# Reading the interface between a nanobody and a YolD-like protein

The starting design was a 121-residue nanobody set against a helical face of its target, a YolD-like family protein from Bacillus. All three binding loops (CDRs) took part, while the framework met the target's N-terminal segment. Every structure and binding effect described here was computed, not measured.

Target sequence: MKDIREVSPYDDRERIEDTLLRSFISEIEILITYYKNGYFPTMYMTVIEIHPLKRTVICIDTFGDKYAFSLIDIIDAR

Starting nanobody: QVQLVETGGGLVQPGGSLRLSCTASGFTVILYRLHWVRQAPGKGLEWLSSITPVFGTTSYADSVKGRFTISRDNAKNTLYLQMNSLQPDDTAVYFCARNAGRFSGSSSYYWGQGTQVTVSS

The predicted pose of the binder on its target:
Amino acid sequence: MKDIREVSPYDDRERIEDTLLRSFISEIEILITYYKNGYFPTMYMTVIEIHPLKRTVICIDTFGDKYAFSLIDIIDAR
Amino acid sequence: QVQLVETGGGLVQPGGSLRLSCTASGFTVILYRLHWVRQAPGKGLEWLSSITPVFGTTSYADSVKGRFTISRDNAKNTLYLQMNSLQPDDTAVYFCARNAGRFSGSSSYYWGQGTQVTVSS
């Protein structure tokens, strides 16, 4: 297949989406980097809810604390 | 059994519009990465657009950005390509495709049989 690719935020966005979906489906912990008020915290979390129309996810960390993220604020997921 | 069937092709004048449909069976369209690809006479395959599983993030080749719109209707299990401002060099067989696996990294695809679009005065 011919593929018009470049190293871009869009290619990273697809990988991030796939990682979030994998975490949700497989109930596995992933490493999320997100934007918050000029900072980029990184935490291990599991995706527990996906809201496709709002383009948001709800994650839970190892202590049971919940985080709501807009996809645009998720900078990386591994 | 995975099957993709394209419809909606035809003859259209330059500047015209067409909407292509890709009806899926054997899988649910929202759960897979889907693509539109075309092949002009005597040319190789050209990727046009994609939509991601669940979140539905869309992408477009520069040659069609602003003129073509990918979408899906989960109730009808159908992928669409709205094509506007068509020109003669958009003449091609148009295919929809699904990645073989649910997650990225696969270079294998399921393909439809294609639908002919001809743009001519």

Numbering runs sequentially along each chain, without an antibody scheme. In CDR1, Arg33 formed salt bridges with target Glu14 and Asp18. In CDR2, Phe55 lay against a hydrophobic patch made of target Leu21, Ile50, Val57 and Leu71, while binder Thr52 and Thr57 hydrogen-bonded to target Glu17. CDR3 contributed Phe103 and Ser104.

A script chose the changes, and each trial was compared with the baseline, the best design up to that point.

## CDR3 and the target's N-terminal segment

Trial 1 changed binder Asn99, which had no steady target contact, to Gln. Predicted affinity stayed about level, and Asn was retained. The longer amide found no steady partner either, which probably explains the indifference.

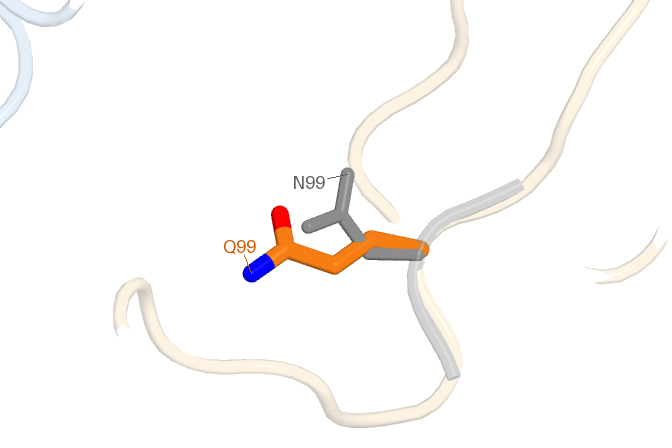
Asn99 to Gln, old binder overlaid on the new pose, with the old side chain gray, the new one orange and no target residue (blue elsewhere) near enough to draw. Throughout, dashed lines are the polar contacts of just the one model drawn; the text counts only contacts that most of the models share.

Trial 2 combined Arg102 to Leu with Ser104 to Arg. Arg102 had grazed target Ile25, and Ser104 had hydrogen-bonded to target Asp18. The predicted effect was positive, and both changes entered the baseline. Leu102 still only grazed Ile25, but Arg104 hydrogen-bonded to target Ser8 and Pro9, lay against Tyr10 and formed a salt bridge with Glu14. That reach may have helped, though neither change was tested alone.

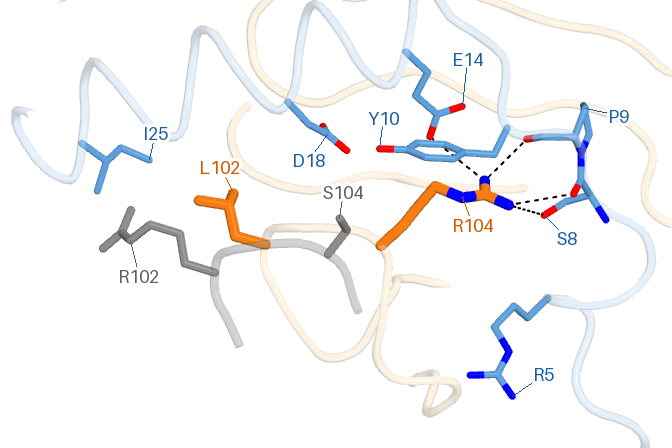
Ser104 to Arg and Arg102 to Leu, with target residues including Ser8, Tyr10, Glu14 and Ile25.

Trial 3 changed Tyr109 to Asp. The tyrosine had rested on target Ile4 and hydrogen-bonded to the backbone of Arg5. Predicted affinity rose, and Asp109 was kept. It still touched Ile4 and now bonded to that residue's backbone, which may have outweighed sitting near the like charge of target Asp3.

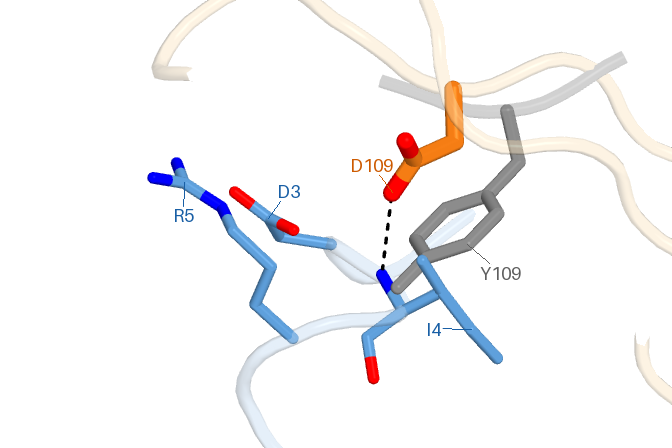
Tyr109 to Asp, beside target Asp3, Ile4 and Arg5.

Trial 4 paired Pro53 to Glu, in CDR2, with Asp109 to Phe. The proline had touched target Leu21, and the aspartate had held Ile4. Predicted affinity fell sharply, leaving the baseline unchanged. Glu53 brought a negative charge near target Asp18, while Phe109 touched Asp3 and Ile4 without the backbone bond. Either could have been costly.

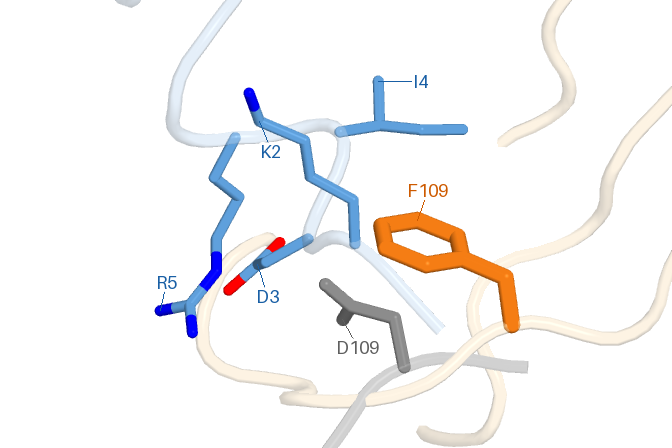
Asp109 to Phe, with target Lys2, Asp3, Ile4 and Arg5.

Trial 5 changed Asp109 to Arg, reversing the charge beside target Asp3 and Ile4. The predicted effect was strongly negative, so Asp stayed. Arg109 made no salt bridge with Asp3 and merely brushed target Met1 and Lys2. A short side chain bonding to the backbone seemed to matter more than complementary charge.

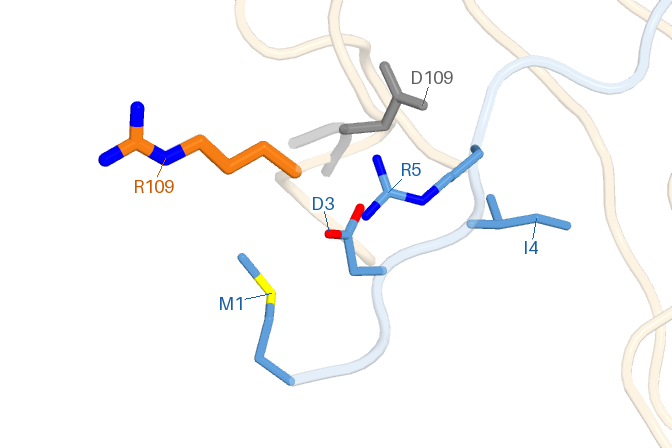
Asp109 to Arg, with target Met1, Asp3, Ile4 and Arg5.

## CDR2, the helical face and the surroundings of target Ile4

In trial 6, His35 to Pro came with Thr57 to Gln. His35 had touched target Ile4, and Thr57 had hydrogen-bonded to target Glu17 and Arg55. Predicted affinity fell steeply, and the pair was dropped. The pose shifted: Pro35 still met Ile4, but Gln57 lay against target Glu14, and binder Arg33 lost its bridge to target Asp18. Proline's backbone constraints or the missing hydrogen bonds might have been responsible.

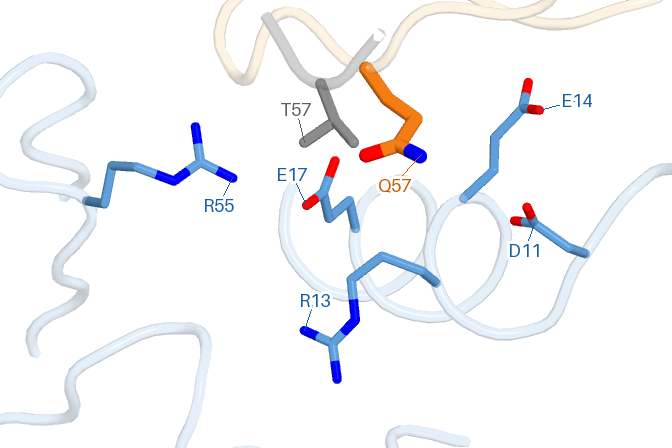
Thr57 to Gln, with target Asp11, Arg13, Glu14, Glu17 and Arg55.

Trial 7 changed Thr57 to Ser, removing a methyl group from the residue linking target Glu17 and Arg55. The predicted effect was neutral, and Thr remained. Serine preserved both hydrogen bonds, suggesting that the hydroxyl was the useful part.

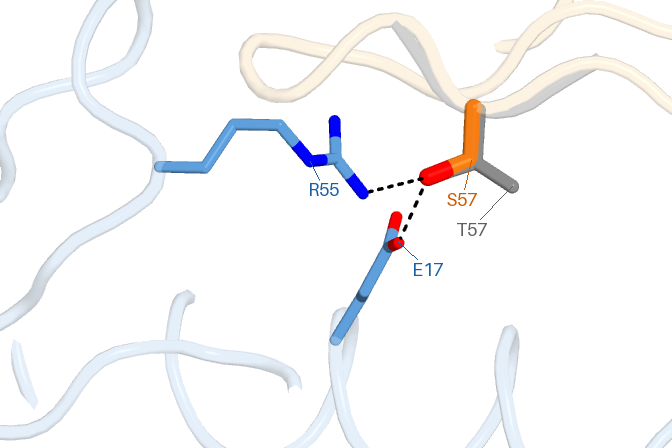
Thr57 to Ser, beside target Glu17 and Arg55.

Trial 8 joined Asn99 to Ile with Asp109 to Tyr. Asn99 by now brushed target Ile4 and Arg5, while Asp109 bonded to the Ile4 backbone. A large fall in predicted affinity ruled the pair out. Ile99 had no steady contact, and Tyr109 hydrogen-bonded to target Asp3 and the Arg5 backbone. Those bonds may have been poor substitutes, consistent with trial 3, although Ile99 could also have contributed.

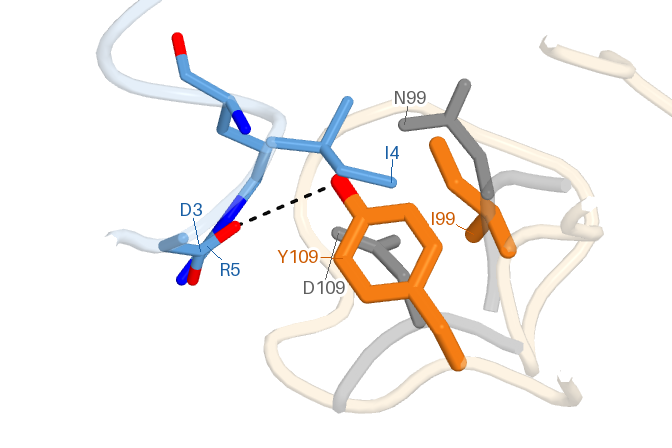
Asp109 to Tyr and Asn99 to Ile, near target Asp3, Ile4 and Arg5.

Trial 9 changed Phe55 to Val and Thr57 to Gln. Phe55 had covered the target's hydrophobic patch, with Thr57 bonded to target Glu17 and Arg55. The predicted effect was heavily negative, and neither was kept. The model could not place the nanobody reliably, so no new contacts could be read. Valine may have been too small for the patch, but its share of the loss was unclear.

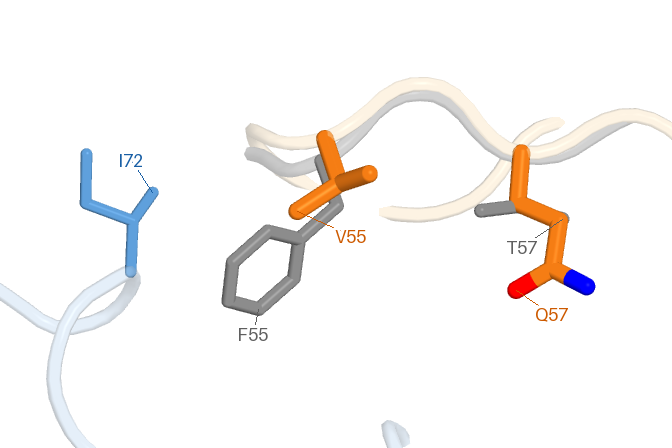
Phe55 to Val and Thr57 to Gln, old binder overlaid on the new pose, with target Ile72.

Trial 10 combined Tyr32 to His with Thr52 to Phe. Tyr32 had no steady partner, whereas Thr52 touched target Glu14 and hydrogen-bonded to Glu17. Predicted affinity fell, and the baseline stood. His32 also lacked a partner, and Phe52 lay against target Arg13 and Glu14 without the hydrogen bond. A nonpolar ring plausibly suited this charged surface less well than a hydroxyl.

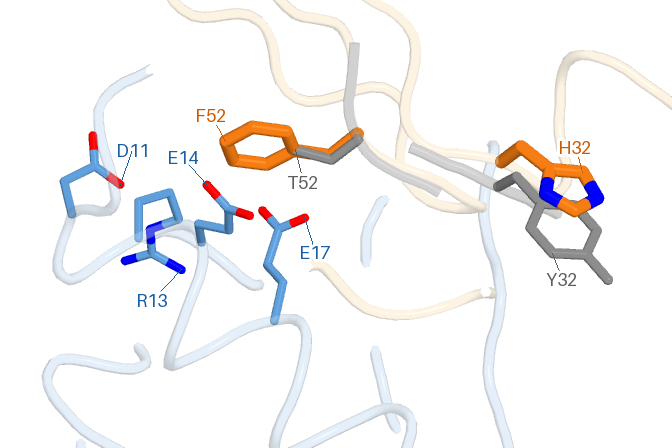
Thr52 to Phe and Tyr32 to His, with target Asp11, Arg13, Glu14 and Glu17.

Trial 11 changed Asn99, lightly touching target Ile4 and Arg5, to Trp. The predicted effect was negative, so Asn stayed. Trp99 pressed against both residues, but neighboring contacts rearranged: binder His35 left Ile4 as framework residues met it, and binder Phe95 left target Met1. The ring may have been too bulky for the existing fit.

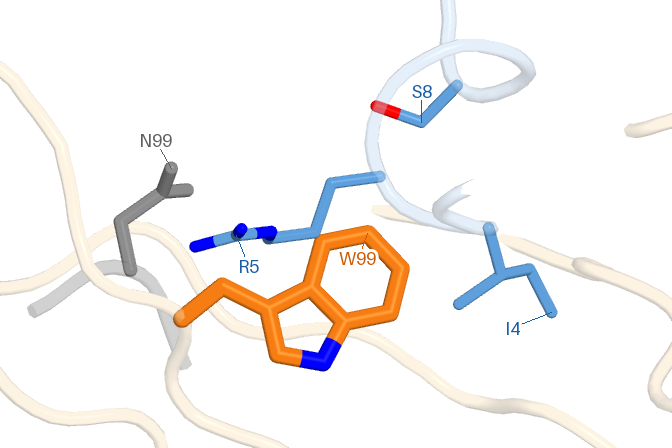
Asn99 to Trp, with target Ile4, Arg5 and Ser8.

## The loops along the target's acidic helix

Trial 12 paired His35 to Thr with Leu102 to Tyr. His35 had leaned on target Ile4, and Leu102 had skimmed target Ile25. Predicted affinity fell a long way, and both were discarded. Tyr102 settled against Ile25, but Thr35 only grazed target Glu6. As in trial 6, the pose shifted and binder Arg33 lost target Asp18, hinting that His35 helped set the orientation, though it was never changed alone.

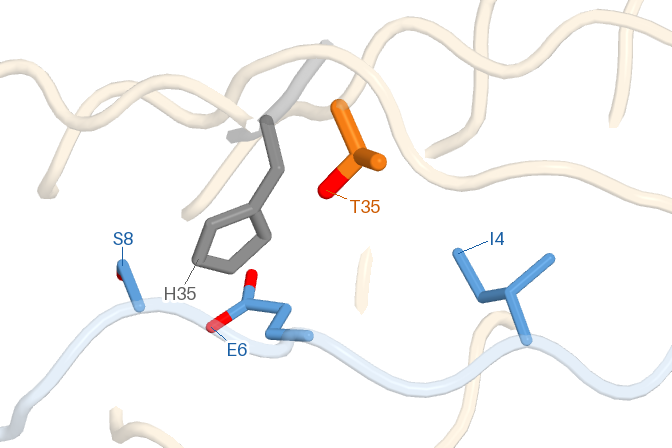
His35 to Thr, with target Ile4, Glu6 and Ser8.

Trial 13 changed Val54 to Met and Phe103 to Tyr. Val54 had touched target Leu21 and Pro52, and Phe103 had touched target Asp18, Leu21 and Arg22. The predicted effect was strongly negative, and the baseline held. Met54 met target Ile50 instead, Tyr103 kept only Arg22, and binder Phe55 also lost Leu21. Uncovering that leucine was a likely cost.

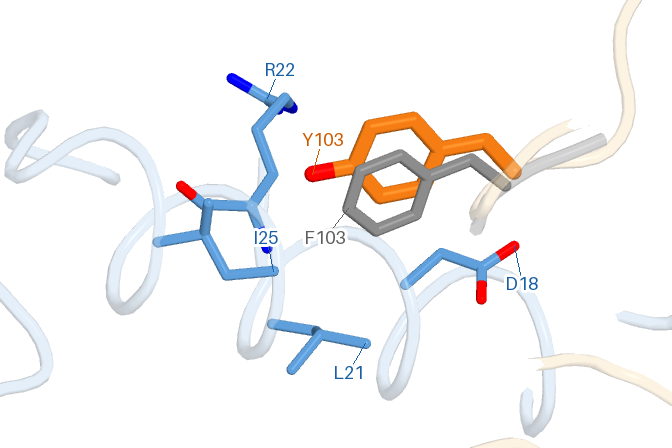
Phe103 to Tyr, with target Asp18, Leu21, Arg22 and Ile25.

In trial 14, Arg33 to Gln accompanied Ser106 to Ile. Arg33 had bridged target Glu14 and Asp18, while Ser106 had brushed target Arg5. Predicted affinity fell sharply, and neither was carried forward. Gln33 hydrogen-bonded to Glu14 alone, and Ile106 made no steady contact. Losing the positive charge between two acids was a plausible cause.

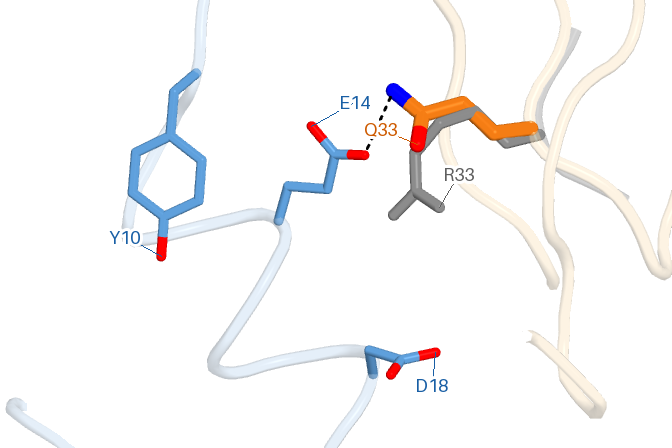
Arg33 to Gln, with target Tyr10, Glu14 and Asp18.

Trial 15 tested Thr57 to Gln alone, replacing the hydroxyl bonded to target Glu17 and Arg55. The predicted effect was large and negative, so Thr remained. Gln57 touched target Arg13 and Glu17 but hydrogen-bonded to Asp11 instead. It was probably too long to link the original partners, and this loss could have accounted for much of trials 6 and 9.

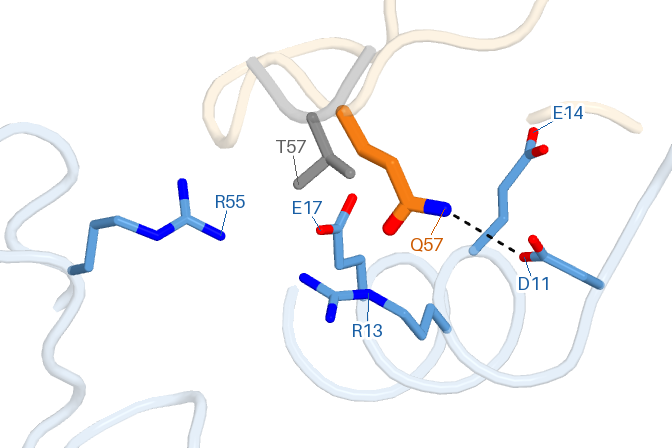
Thr57 to Gln, among target Asp11, Arg13, Glu14, Glu17 and Arg55.

## CDR3 and the center of the interface

Trial 16 repeated Asn99 to Gln, now on a baseline where Asn99 brushed target Ile4 and Arg5. Predicted affinity rose, and Gln99 joined the baseline. It rested against both residues, although binder Phe103 lost target Asp18 and Leu21, and binder Arg104 lost its bond to the target Ser8 backbone. The same change had been neutral in trial 1, so the intervening CDR3 changes had presumably brought the target within reach. Tryptophan had touched the same two residues, suggesting that glutamine's slimmer shape mattered.

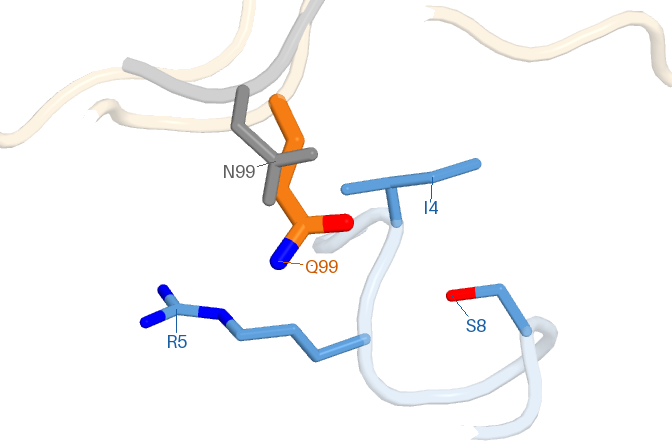
Asn99 to Gln, with target Ile4, Arg5 and Ser8.

Trial 17 changed Arg33 to Tyr. The arginine had lain against target Tyr10 and formed salt bridges with Glu14 and Asp18. Predicted affinity fell steeply, and Arg stayed. Tyr33 touched both acids and hydrogen-bonded to Asp18, yet a neutral side chain apparently could not replace the charge, in line with trial 14.

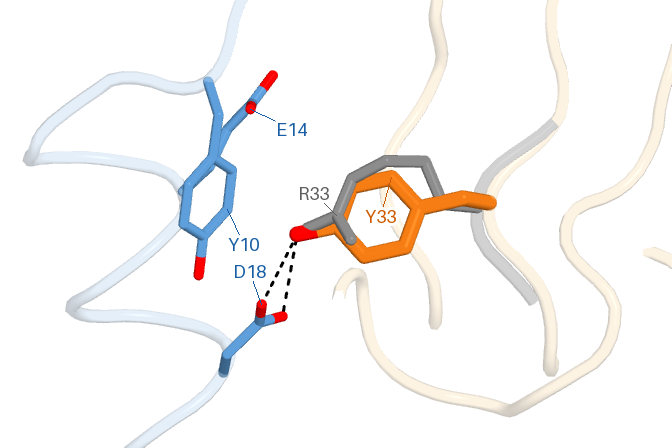
Arg33 to Tyr, with target Tyr10, Glu14 and Asp18.

Trial 18 changed Gly105, which had no steady target contact, to Asp. Predicted affinity was essentially unchanged, and Gly was retained. Asp105 also found no partner, so the added charge probably lay outside the interface.

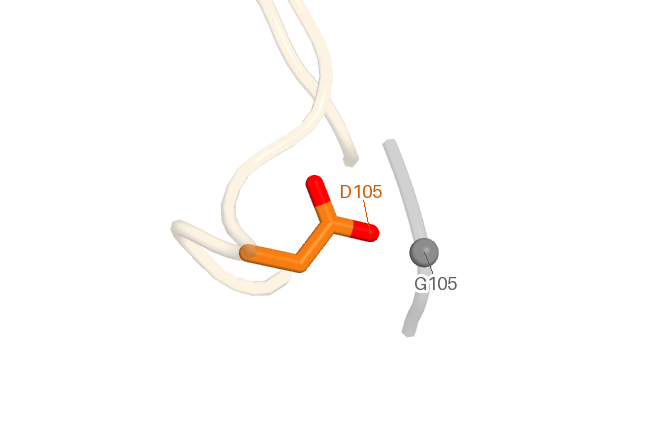
Gly105 to Asp, old binder overlaid on the new pose, with no target residue near enough to draw.

Trial 19 combined Phe55 to His with Thr58 to Asp. Phe55 had covered the hydrophobic patch and bonded through its backbone to target Arg55, while Thr58 had grazed target Arg13. The predicted effect was strongly negative, and the pair was dropped. No trustworthy placement emerged, so contacts could not explain the loss, though a polar ring would be expected to suit the patch poorly.

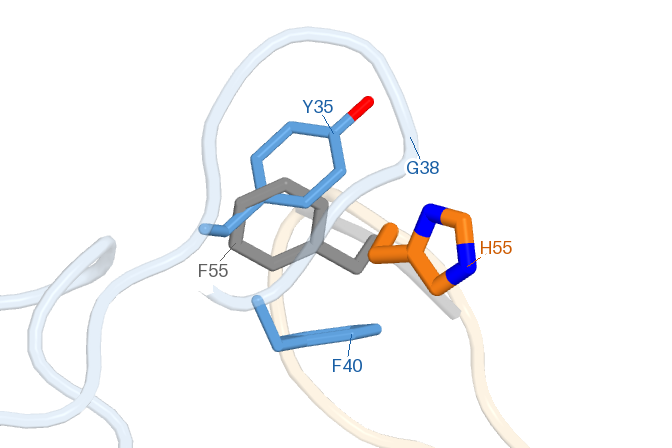
Phe55 to His, old binder overlaid on the new pose, with target Tyr35, Gly38 and Phe40.

## The whole interface

The best design came from trial 16 and carried Asn99 to Gln, Arg102 to Leu, Ser104 to Arg and Tyr109 to Asp, all in CDR3. Its predicted affinity was far above that of the start, and its interface was modelled confidently.

Final nanobody: QVQLVETGGGLVQPGGSLRLSCTASGFTVILYRLHWVRQAPGKGLEWLSSITPVFGTTSYADSVKGRFTISRDNAKNTLYLQMNSLQPDDTAVYFCARQAGLFRGSSSDYWGQGTQVTVSS

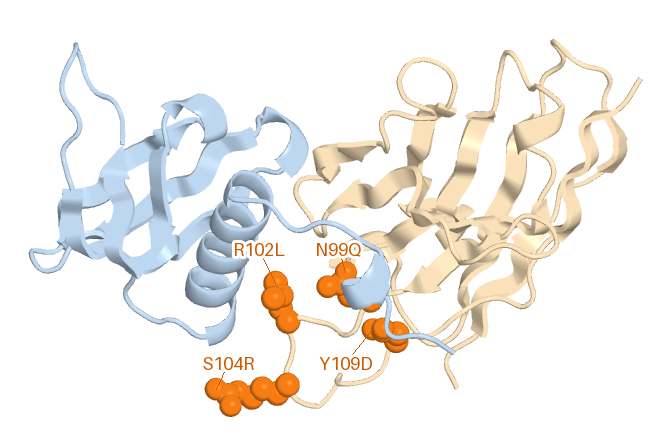
The final complex, with the target pale blue, the binder pale orange and side chains that differ from the start as orange spheres.

The predictions favor arginine at binder position 33, between target Glu14 and Asp18, and small hydroxyl side chains beside target Glu17: Thr at 52, and Thr or Ser at 57. They also favor keeping binder Val54 and Phe55 over the patch around target Leu21, and binder His35 against target Ile4, although that evidence came from paired changes. Binder Leu102 and Arg104 were likewise supported only together.

Along the target's N-terminal segment, the predictions favor a backbone-bonding Asp at binder position 109 and, with the other CDR3 changes present, Gln at 99. They argue against a neutral residue at 33, a long amide at 57, a bulky ring at 99, and aromatic or positive side chains at 109.